# Designing a nanobody against a SlmA-like C-terminal domain

The target was the Tetracyclin repressor SlmA-like C-terminal domain-containing protein from Pseudomonadota.

Target sequence: MLLEETRLPERLHQVLLGAEREAIEAMAGRLRLFPEVRRAALDCAAYFVIHTVEGLTHRFAAHPADQMVDRNDFVAELVTMLEAYLTRAEETKEPVP

Starting nanobody, numbered sequentially: QVQLQESGGGSVQAGGSLRLSCVASGSILLIFVMDWYRQAPGKQRELVAGIRFLGKTNYGDFVKGRFTISRDNAKNTVYLQMDSLKPEDTAVYYCAALVLTESGRFLSYWGHGTQVTVSS

Predicted complex (target, then binder):
């Protein structure tokens, strides 16, 4: 197993500090409440959700001249992507019935 | 259900200051982004400032250090401190948010807007 190339949870742990780590863990705890969420590694899923939203909303806000859609349409597309990611069954292991 | 309520708008003379507030209420698990937008008559709506869940901020180019966004997480409130106001800042200011609700939905909300008028 290669830390930098093959294990996202270990890289995630090494880059998360303080308040960010607490926020990611809180989000993971919230995701566990919804049976529609099909991700097994909820810490990793929470990391991806939070940083995807932050990264894409930052880029959207920073480049108004390049926008193809308004904010409402941008958010609708982002939400569609997040919900598909969270609710799709994983390929690697049979879900526990 | 989630609601955004703006306050703090009003009239001031050029060079003056105002502080806008936006309170998010309702069945919220997490607020990802809170933004301030503005729209003047005959113009497109434009970003003024935003603050994201982990605290990173962004500002429209026209702000040029005159405005500061901040938040109070305990109150689900975001503030816009507006200093050195110019007549060009006259607009309706809207709060907007992207949230995760208690029902597990990712939803966007807009406030009703608050008028800011800056006279010369």

All structures and binding outcomes here were computed, not measured.

## 1. L29D+L98I+S108V

In the binder, L29 rested against target R30 and F34, L98 grazed a mostly hydrophobic patch, and S108 hydrogen-bonded to target R71 beside V75. The variant was predicted to bind far less avidly than the reference, at this point the starting design. No reliable pose emerged. Valine could not have kept the serine's hydrogen bond, but any of the mutations might have contributed.

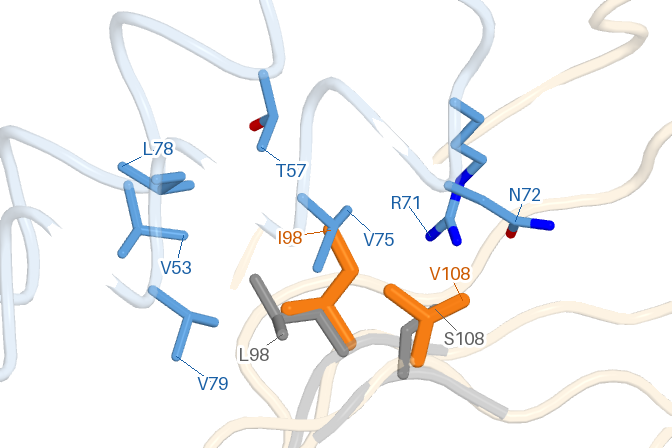
S108V and L98I overlaid on the reference pose near target R71, V75 and L78, with old side chains gray, new ones orange and target residues blue. These views use one predicted model apiece and draw its polar contacts as dashes; the description keeps to bonds found in a majority of the models.

## 2. L29D+N58F+L98W

Binder L29 lay on target R30 and F34, N58 met target A61, and L98 skirted target V53 and V75. The modelled interface was far worse than the reference's. The binder could not be placed with confidence, so crowding by the two new aromatic rings was only a possible explanation.

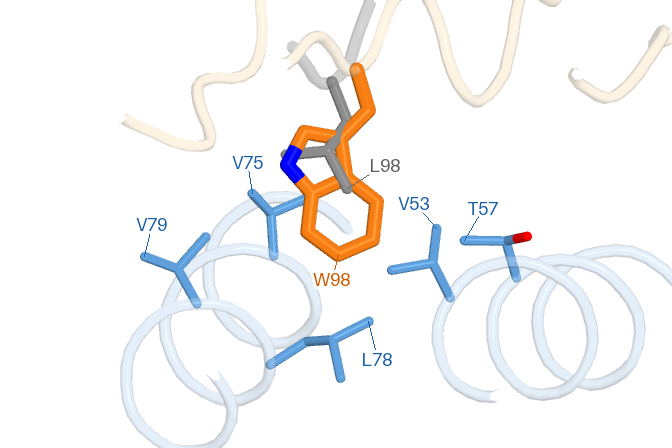
L98W near target V53, V75 and L78.

## 3. F32N+F53Y+L54A

Binder F32 contacted target M27, V49 and V53, while F53 and L54 both touched target I50 and made backbone hydrogen bonds to E54. Bearing these mutations, the binder was predicted to bind far less strongly. Its pose was uncertain, though asparagine and alanine plausibly left too little hydrophobic surface against the target's helices.

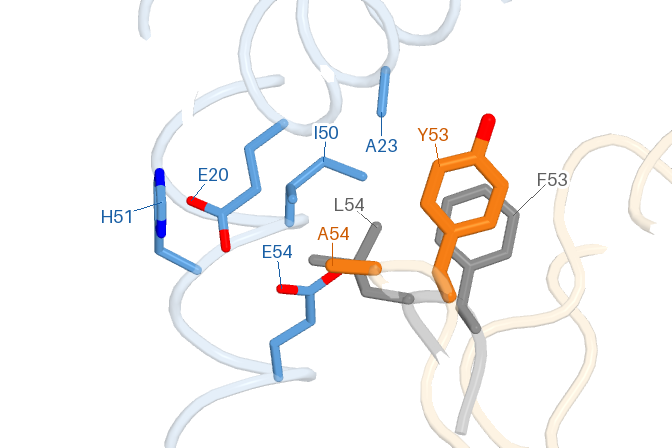
F53Y and L54A near target A23, I50 and E54.

## 4. L54V+E102L+S108W

Binder L54 sat against target I50 and E54, E102 brushed target F34, and S108 bonded to target R71. Predicted affinity was severely compromised. No dependable structure resulted. Valine may have been too short, or tryptophan too bulky for a serine's place.

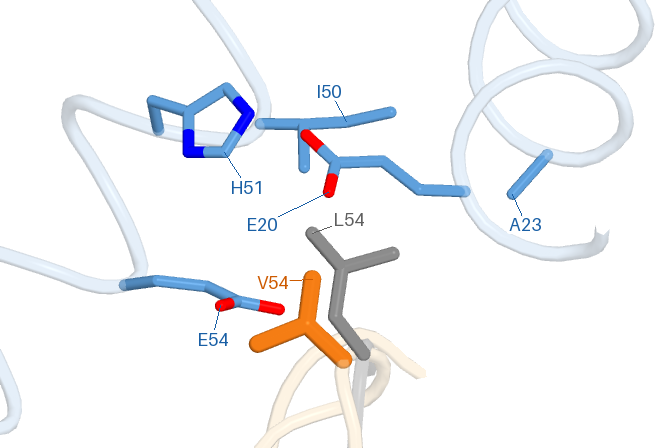
L54V overlaid on the reference pose near target I50, H51 and E54.

## 5. R52G+S108D

Binder R52 lay along target E54 and H58, and S108 contacted target R71 and V75. Adding these mutations was expected to make binding weaker. D108 formed a salt bridge with R71, but G52 hardly reached E54, and binder W110 lost its hydrogen bond to target N72. Those losses apparently outweighed the new charge pair.

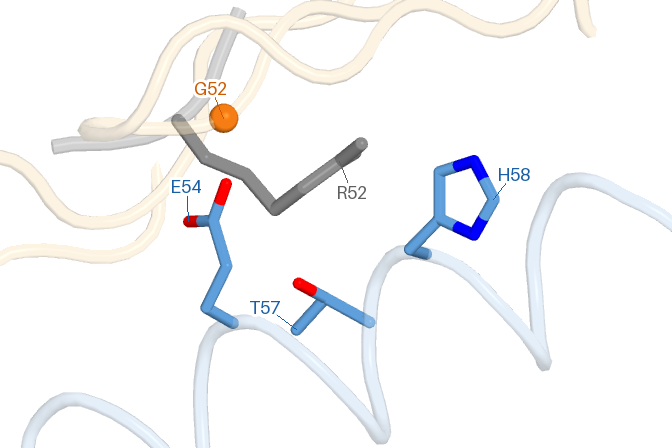
R52G near target E54, T57 and H58.

## 6. R52H+F53W+L98G

Binder R52 touched target E54 and H58, F53 covered target A23 and I50, and L98 made only glancing contacts. In the model, these mutations hurt binding badly. No trustworthy pose was available to explain why, although glycine at 98 might have left a cavity or loosened the base of CDR3.

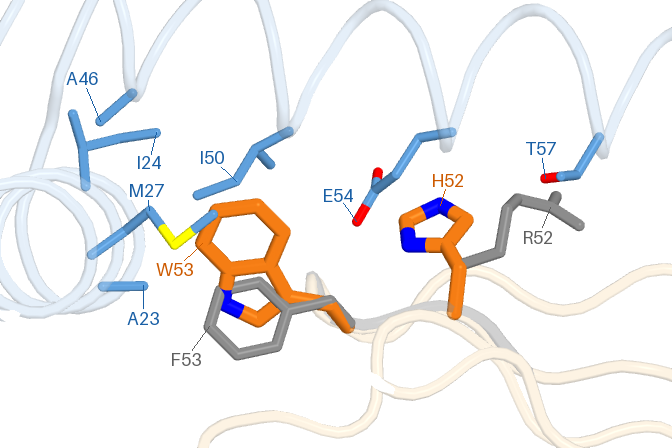
F53W and R52H overlaid on the reference pose near target A23, I50 and E54.

## 7. F53L+G104I+S108R

Binder F53 leaned on target A23 and I50, G104 skimmed target F34, and S108 hydrogen-bonded to target R71. The variant was expected to bind far less avidly than the reference. Its placement was unresolved, but an arginine at 108 would have faced another positive charge in R71, making repulsion one candidate cause.

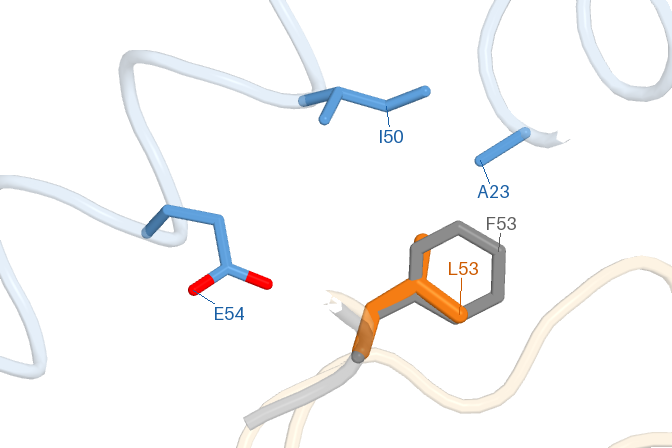
F53L near target A23, I50 and E54.

## 8. L30F+V33R+R52G

Binder L30 touched target M27, V33 touched target T57, and R52 lay against target E54 and H58. The modelled interface was far better, and this variant became the reference.

F30 spread across target M27, R30 and I50, while R33 kept the contact with target T57. Binder L29 and K56 gained backbone hydrogen bonds to target R30 and E54 respectively, although F53 left I50. The larger ring probably filled its site more fully. Since R52G had also appeared in variant 5, which was predicted to be weaker, its value may have depended on its partners.

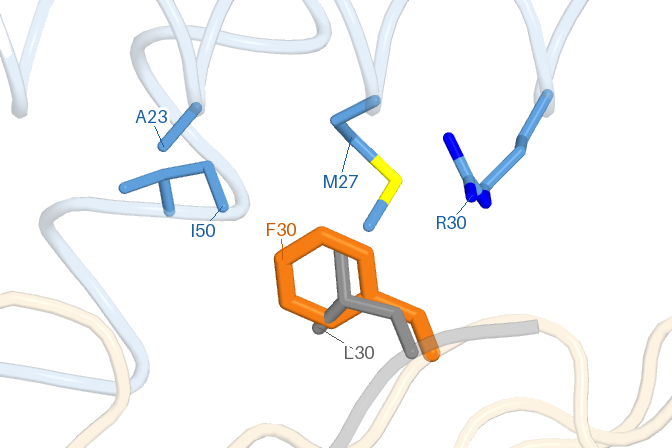
L30F near target M27, R30 and I50.

## 9. F32Y+L54F+E102H

Binder F32 contacted target M27, V49 and V53; L54 met target E20, I50 and E54; and E102 grazed target F34. With these mutations, the binder was predicted to bind much less strongly. Y32 lost V49, F54 and binder K56 lost their backbone bonds to E54, and H102 remained peripheral. The larger side chains at 32 and 54 may have pushed CDR2 out of position.

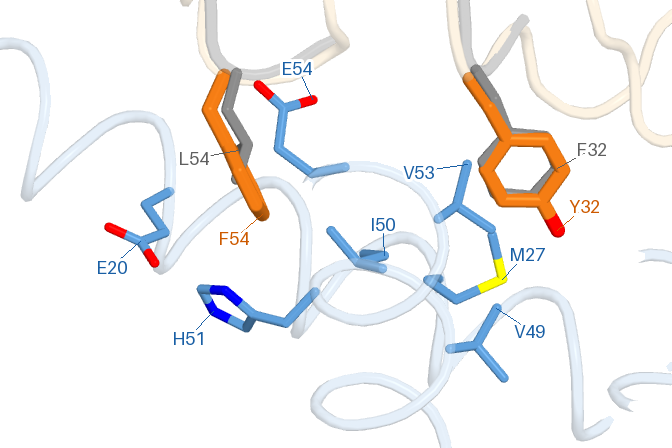
L54F and F32Y near target M27, I50, V53 and E54.

## 10. T57L+N58F

Binder T57 and N58 both hydrogen-bonded to target H58, and N58 also touched target A61. Predicted affinity fell sharply. Both bonds disappeared: L57 scarcely reached H58, and F58 lay on target A61 and A62. New hydrogen bonds from binder R33 to target T57 and from binder Y37 to target R71 did not compensate, suggesting that this end of CDR2 needed its polar contacts.

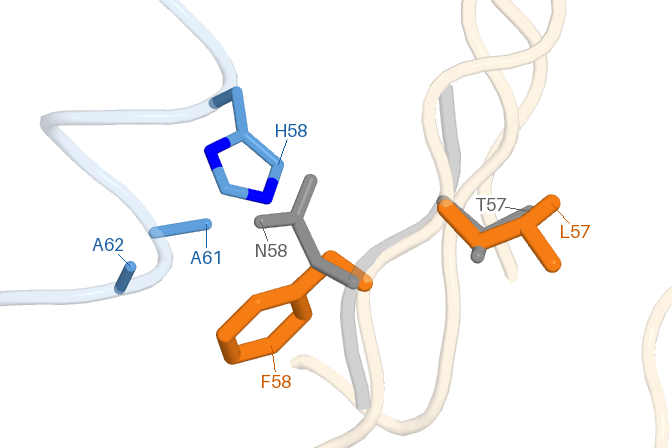
N58F and T57L near target H58, A61 and A62.

## 11. L98W+L100V+F106R

Binder L98 touched the target only lightly, L100 rested on target M27, and F106 nestled among target V49, V79, L82 and L86. Introducing these mutations was expected to make binding far weaker. No convincing pose was found. Placing a charged arginine in that hydrophobic pocket was a likely cost, though it was not tested alone.

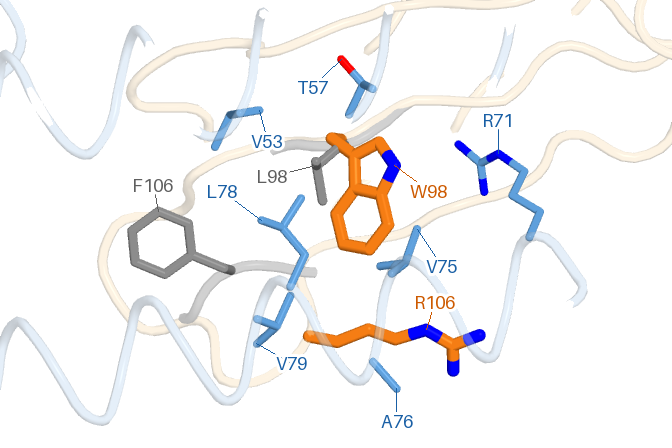
L98W and F106R overlaid on the reference pose near target V53, V75, L78 and V79.

## 12. F53L+N58W+F106Y

Binder F53 touched target A23 and bonded to E54, N58 bonded to the backbone of target H58, and F106 occupied the hydrophobic pocket. These mutations greatly hurt computed binding. The pose was again uncertain. Tryptophan may have disrupted the bond at 58, and tyrosine may have buried an unpaired hydroxyl.

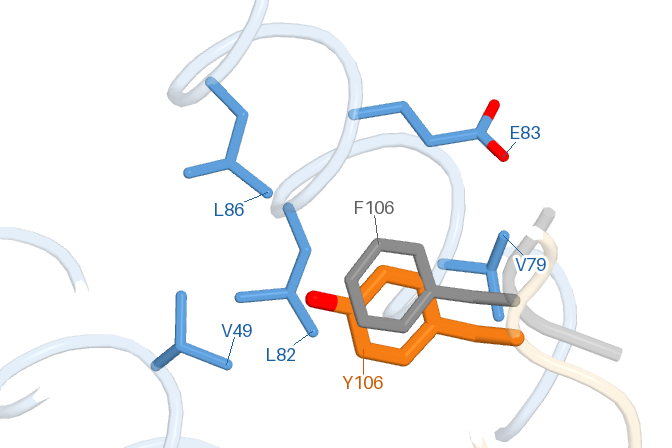
F106Y near target V49, V79, L82 and L86.

## 13. F32L+S108D

Binder F32 contacted target M27, V49 and V53, and S108 hydrogen-bonded to target R71. The variant was predicted to bind more avidly than the reference, and replaced it.

D108 made a salt bridge with R71 and kept target V75, while L32 touched only V53. Binder F30 traded target I50 for A26, F53 regained I50, and L29 lost its backbone bond to target R30. The charge pair and the repacking may both have helped, though the same salt bridge had not been enough in variant 5.

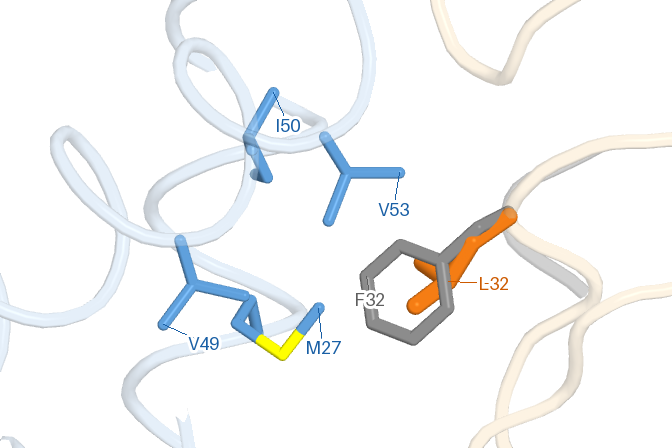
F32L near target M27, V49, I50 and V53.

## 14. F53K+N58H+D108Q

Binder F53 lay on target A23 and I50, N58 hydrogen-bonded to the backbone of target H58, and D108 paired with target R71. The modelled interface was far worse than the reference's. K53 lost I50, the new histidine lost the hydrogen bond, and neutral Q108 lost the salt bridge. Binder D35 also lost its bridge to R71, and binder L54 and T57 lost backbone bonds. Small packing gains in CDR1 apparently could not offset so many missing polar contacts.

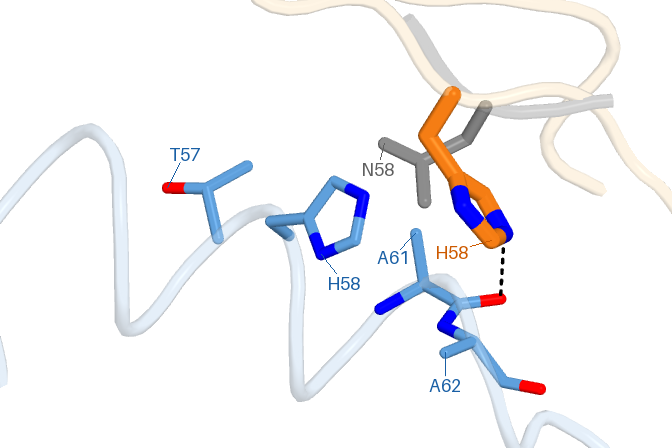
N58H near target T57, H58 and A61.

## 15. L29D+F53Y

Binder L29 touched target R30 and F34, and F53 touched target A23 and I50. Bearing this pair, the binder was predicted to bind with about unchanged strength, and the reference stayed. D29 gave up F34 but formed a salt bridge with R30, while binder L100 picked up F34. Y53 lost I50 but kept its backbone bond to target E54. Gains and losses seemed to balance, hinting that other mutations had driven the declines in variants 1 to 3.

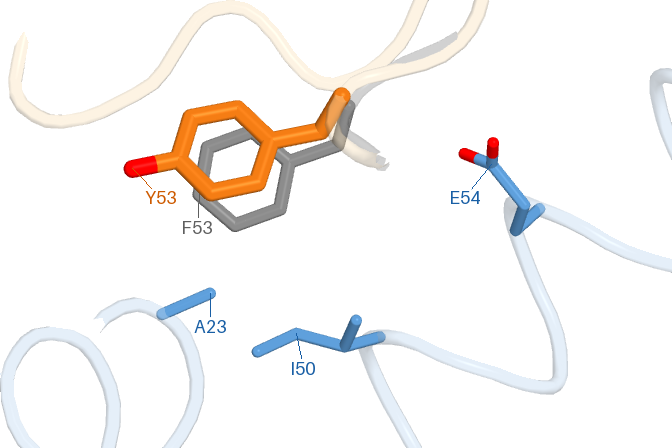
F53Y near target A23, I50 and E54.

## 16. F53W+T57S+F106W

Binder F53 met target A23 and I50, binder T57 made a backbone bond to target H58, and F106 filled its pocket while bonding to target E83. Predicted affinity was heavily compromised. W53 lost I50, S57 lost its bond, and W106 lost both target L86 and the E83 bond. Binder R105 also lost its salt bridge to E83, suggesting that the larger ring at 106 had displaced the loop.

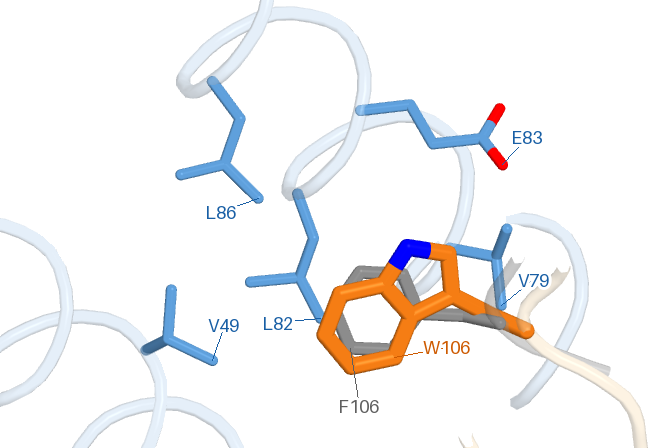
F106W near target V49, V79, L82, E83 and L86.

## 17. D35Y+L54M

Binder D35 formed a salt bridge with target R71, and L54 packed against target I50 and E54. Adding these mutations was expected to weaken binding. Y35 hardly touched R71. M54 reached further, to target E20, A23 and H51, but both it and binder K56 lacked the earlier backbone bonds to E54. Wider packing and a new bridge from binder R33 to E54 apparently did not repay these losses.

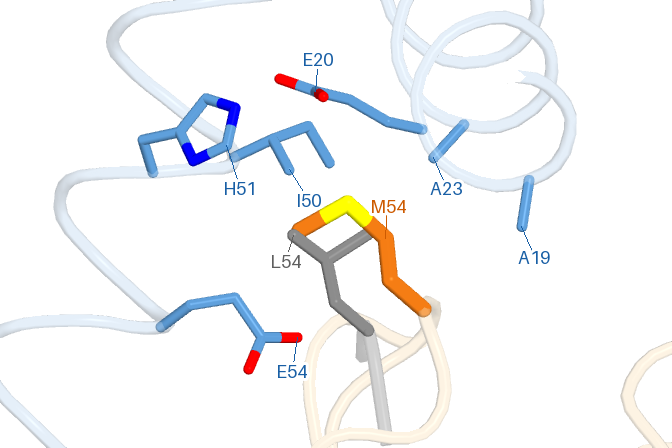
L54M near target E20, I50, H51 and E54.

## 18. L29R+G52L

Binder L29 rested on target R30 and F34, and G52 only just reached target E54. In the model, this pair hurt binding severely. No reliable pose remained. R29 might have been repelled by R30, with which aspartate had paired, or leucine might have crowded the rearranged CDR2.

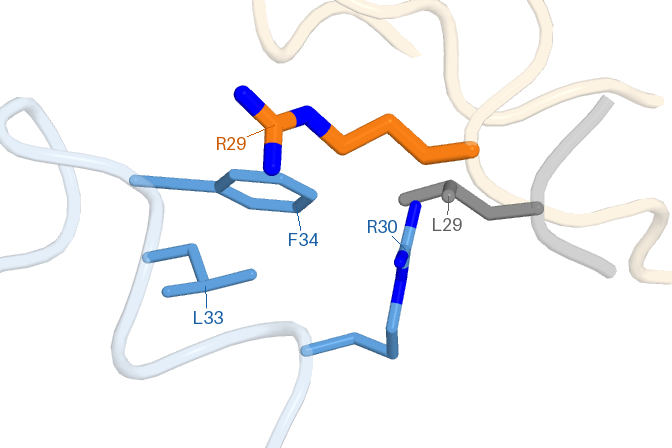
L29R near target R30, L33 and F34.

## What the target wants

The best design was variant 13, carrying L30F+F32L+V33R+R52G+S108D. It had a confidently modelled interface and was predicted to bind far better than the start.

Final sequence: QVQLQESGGGSVQAGGSLRLSCVASGSILFILRMDWYRQAPGKQRELVAGIGFLGKTNYGDFVKGRFTISRDNAKNTVYLQMDSLKPEDTAVYYCAALVLTESGRFLDYWGHGTQVTVSS

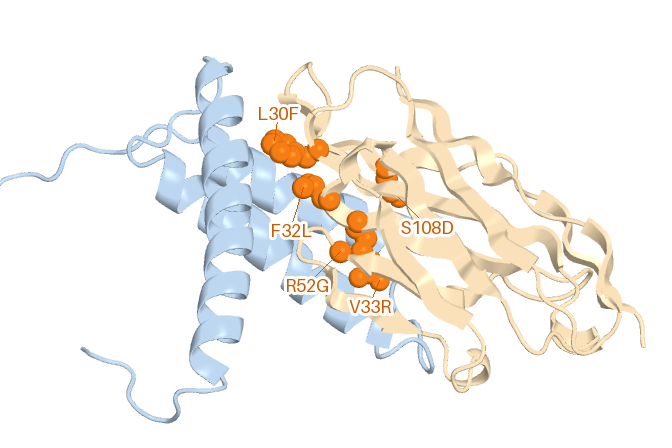
The final complex, with the target pale blue, the binder pale orange and side chains that differ from the start as orange spheres.

Because mutations always came in groups, preferences at single positions remained inferences. The predictions favored well-fitted hydrophobic side chains: phenylalanine at binder 30 against target A26, M27 and R30, leucine at 32 against V53, and phenylalanine at 106 among V49, V79, L82 and L86. They also favored complementary charges, with binder D35 and D108 on target R71 and binder R105 on target E83.

In CDR2, they favored F53 and L54 against target I50, backbone hydrogen bonds to target E54, and binder T57 and N58 bonded to target H58. Binder R33 and G52 did well together alongside F30, and D29 with Y53 was tolerated.

The predictions argued against replacing F106, L54 or N58, removing an acid that faced target R71, or placing arginine opposite target R30 or R71. Extra bulk tended to do poorly where it came at the expense of hydrogen bonds and salt bridges.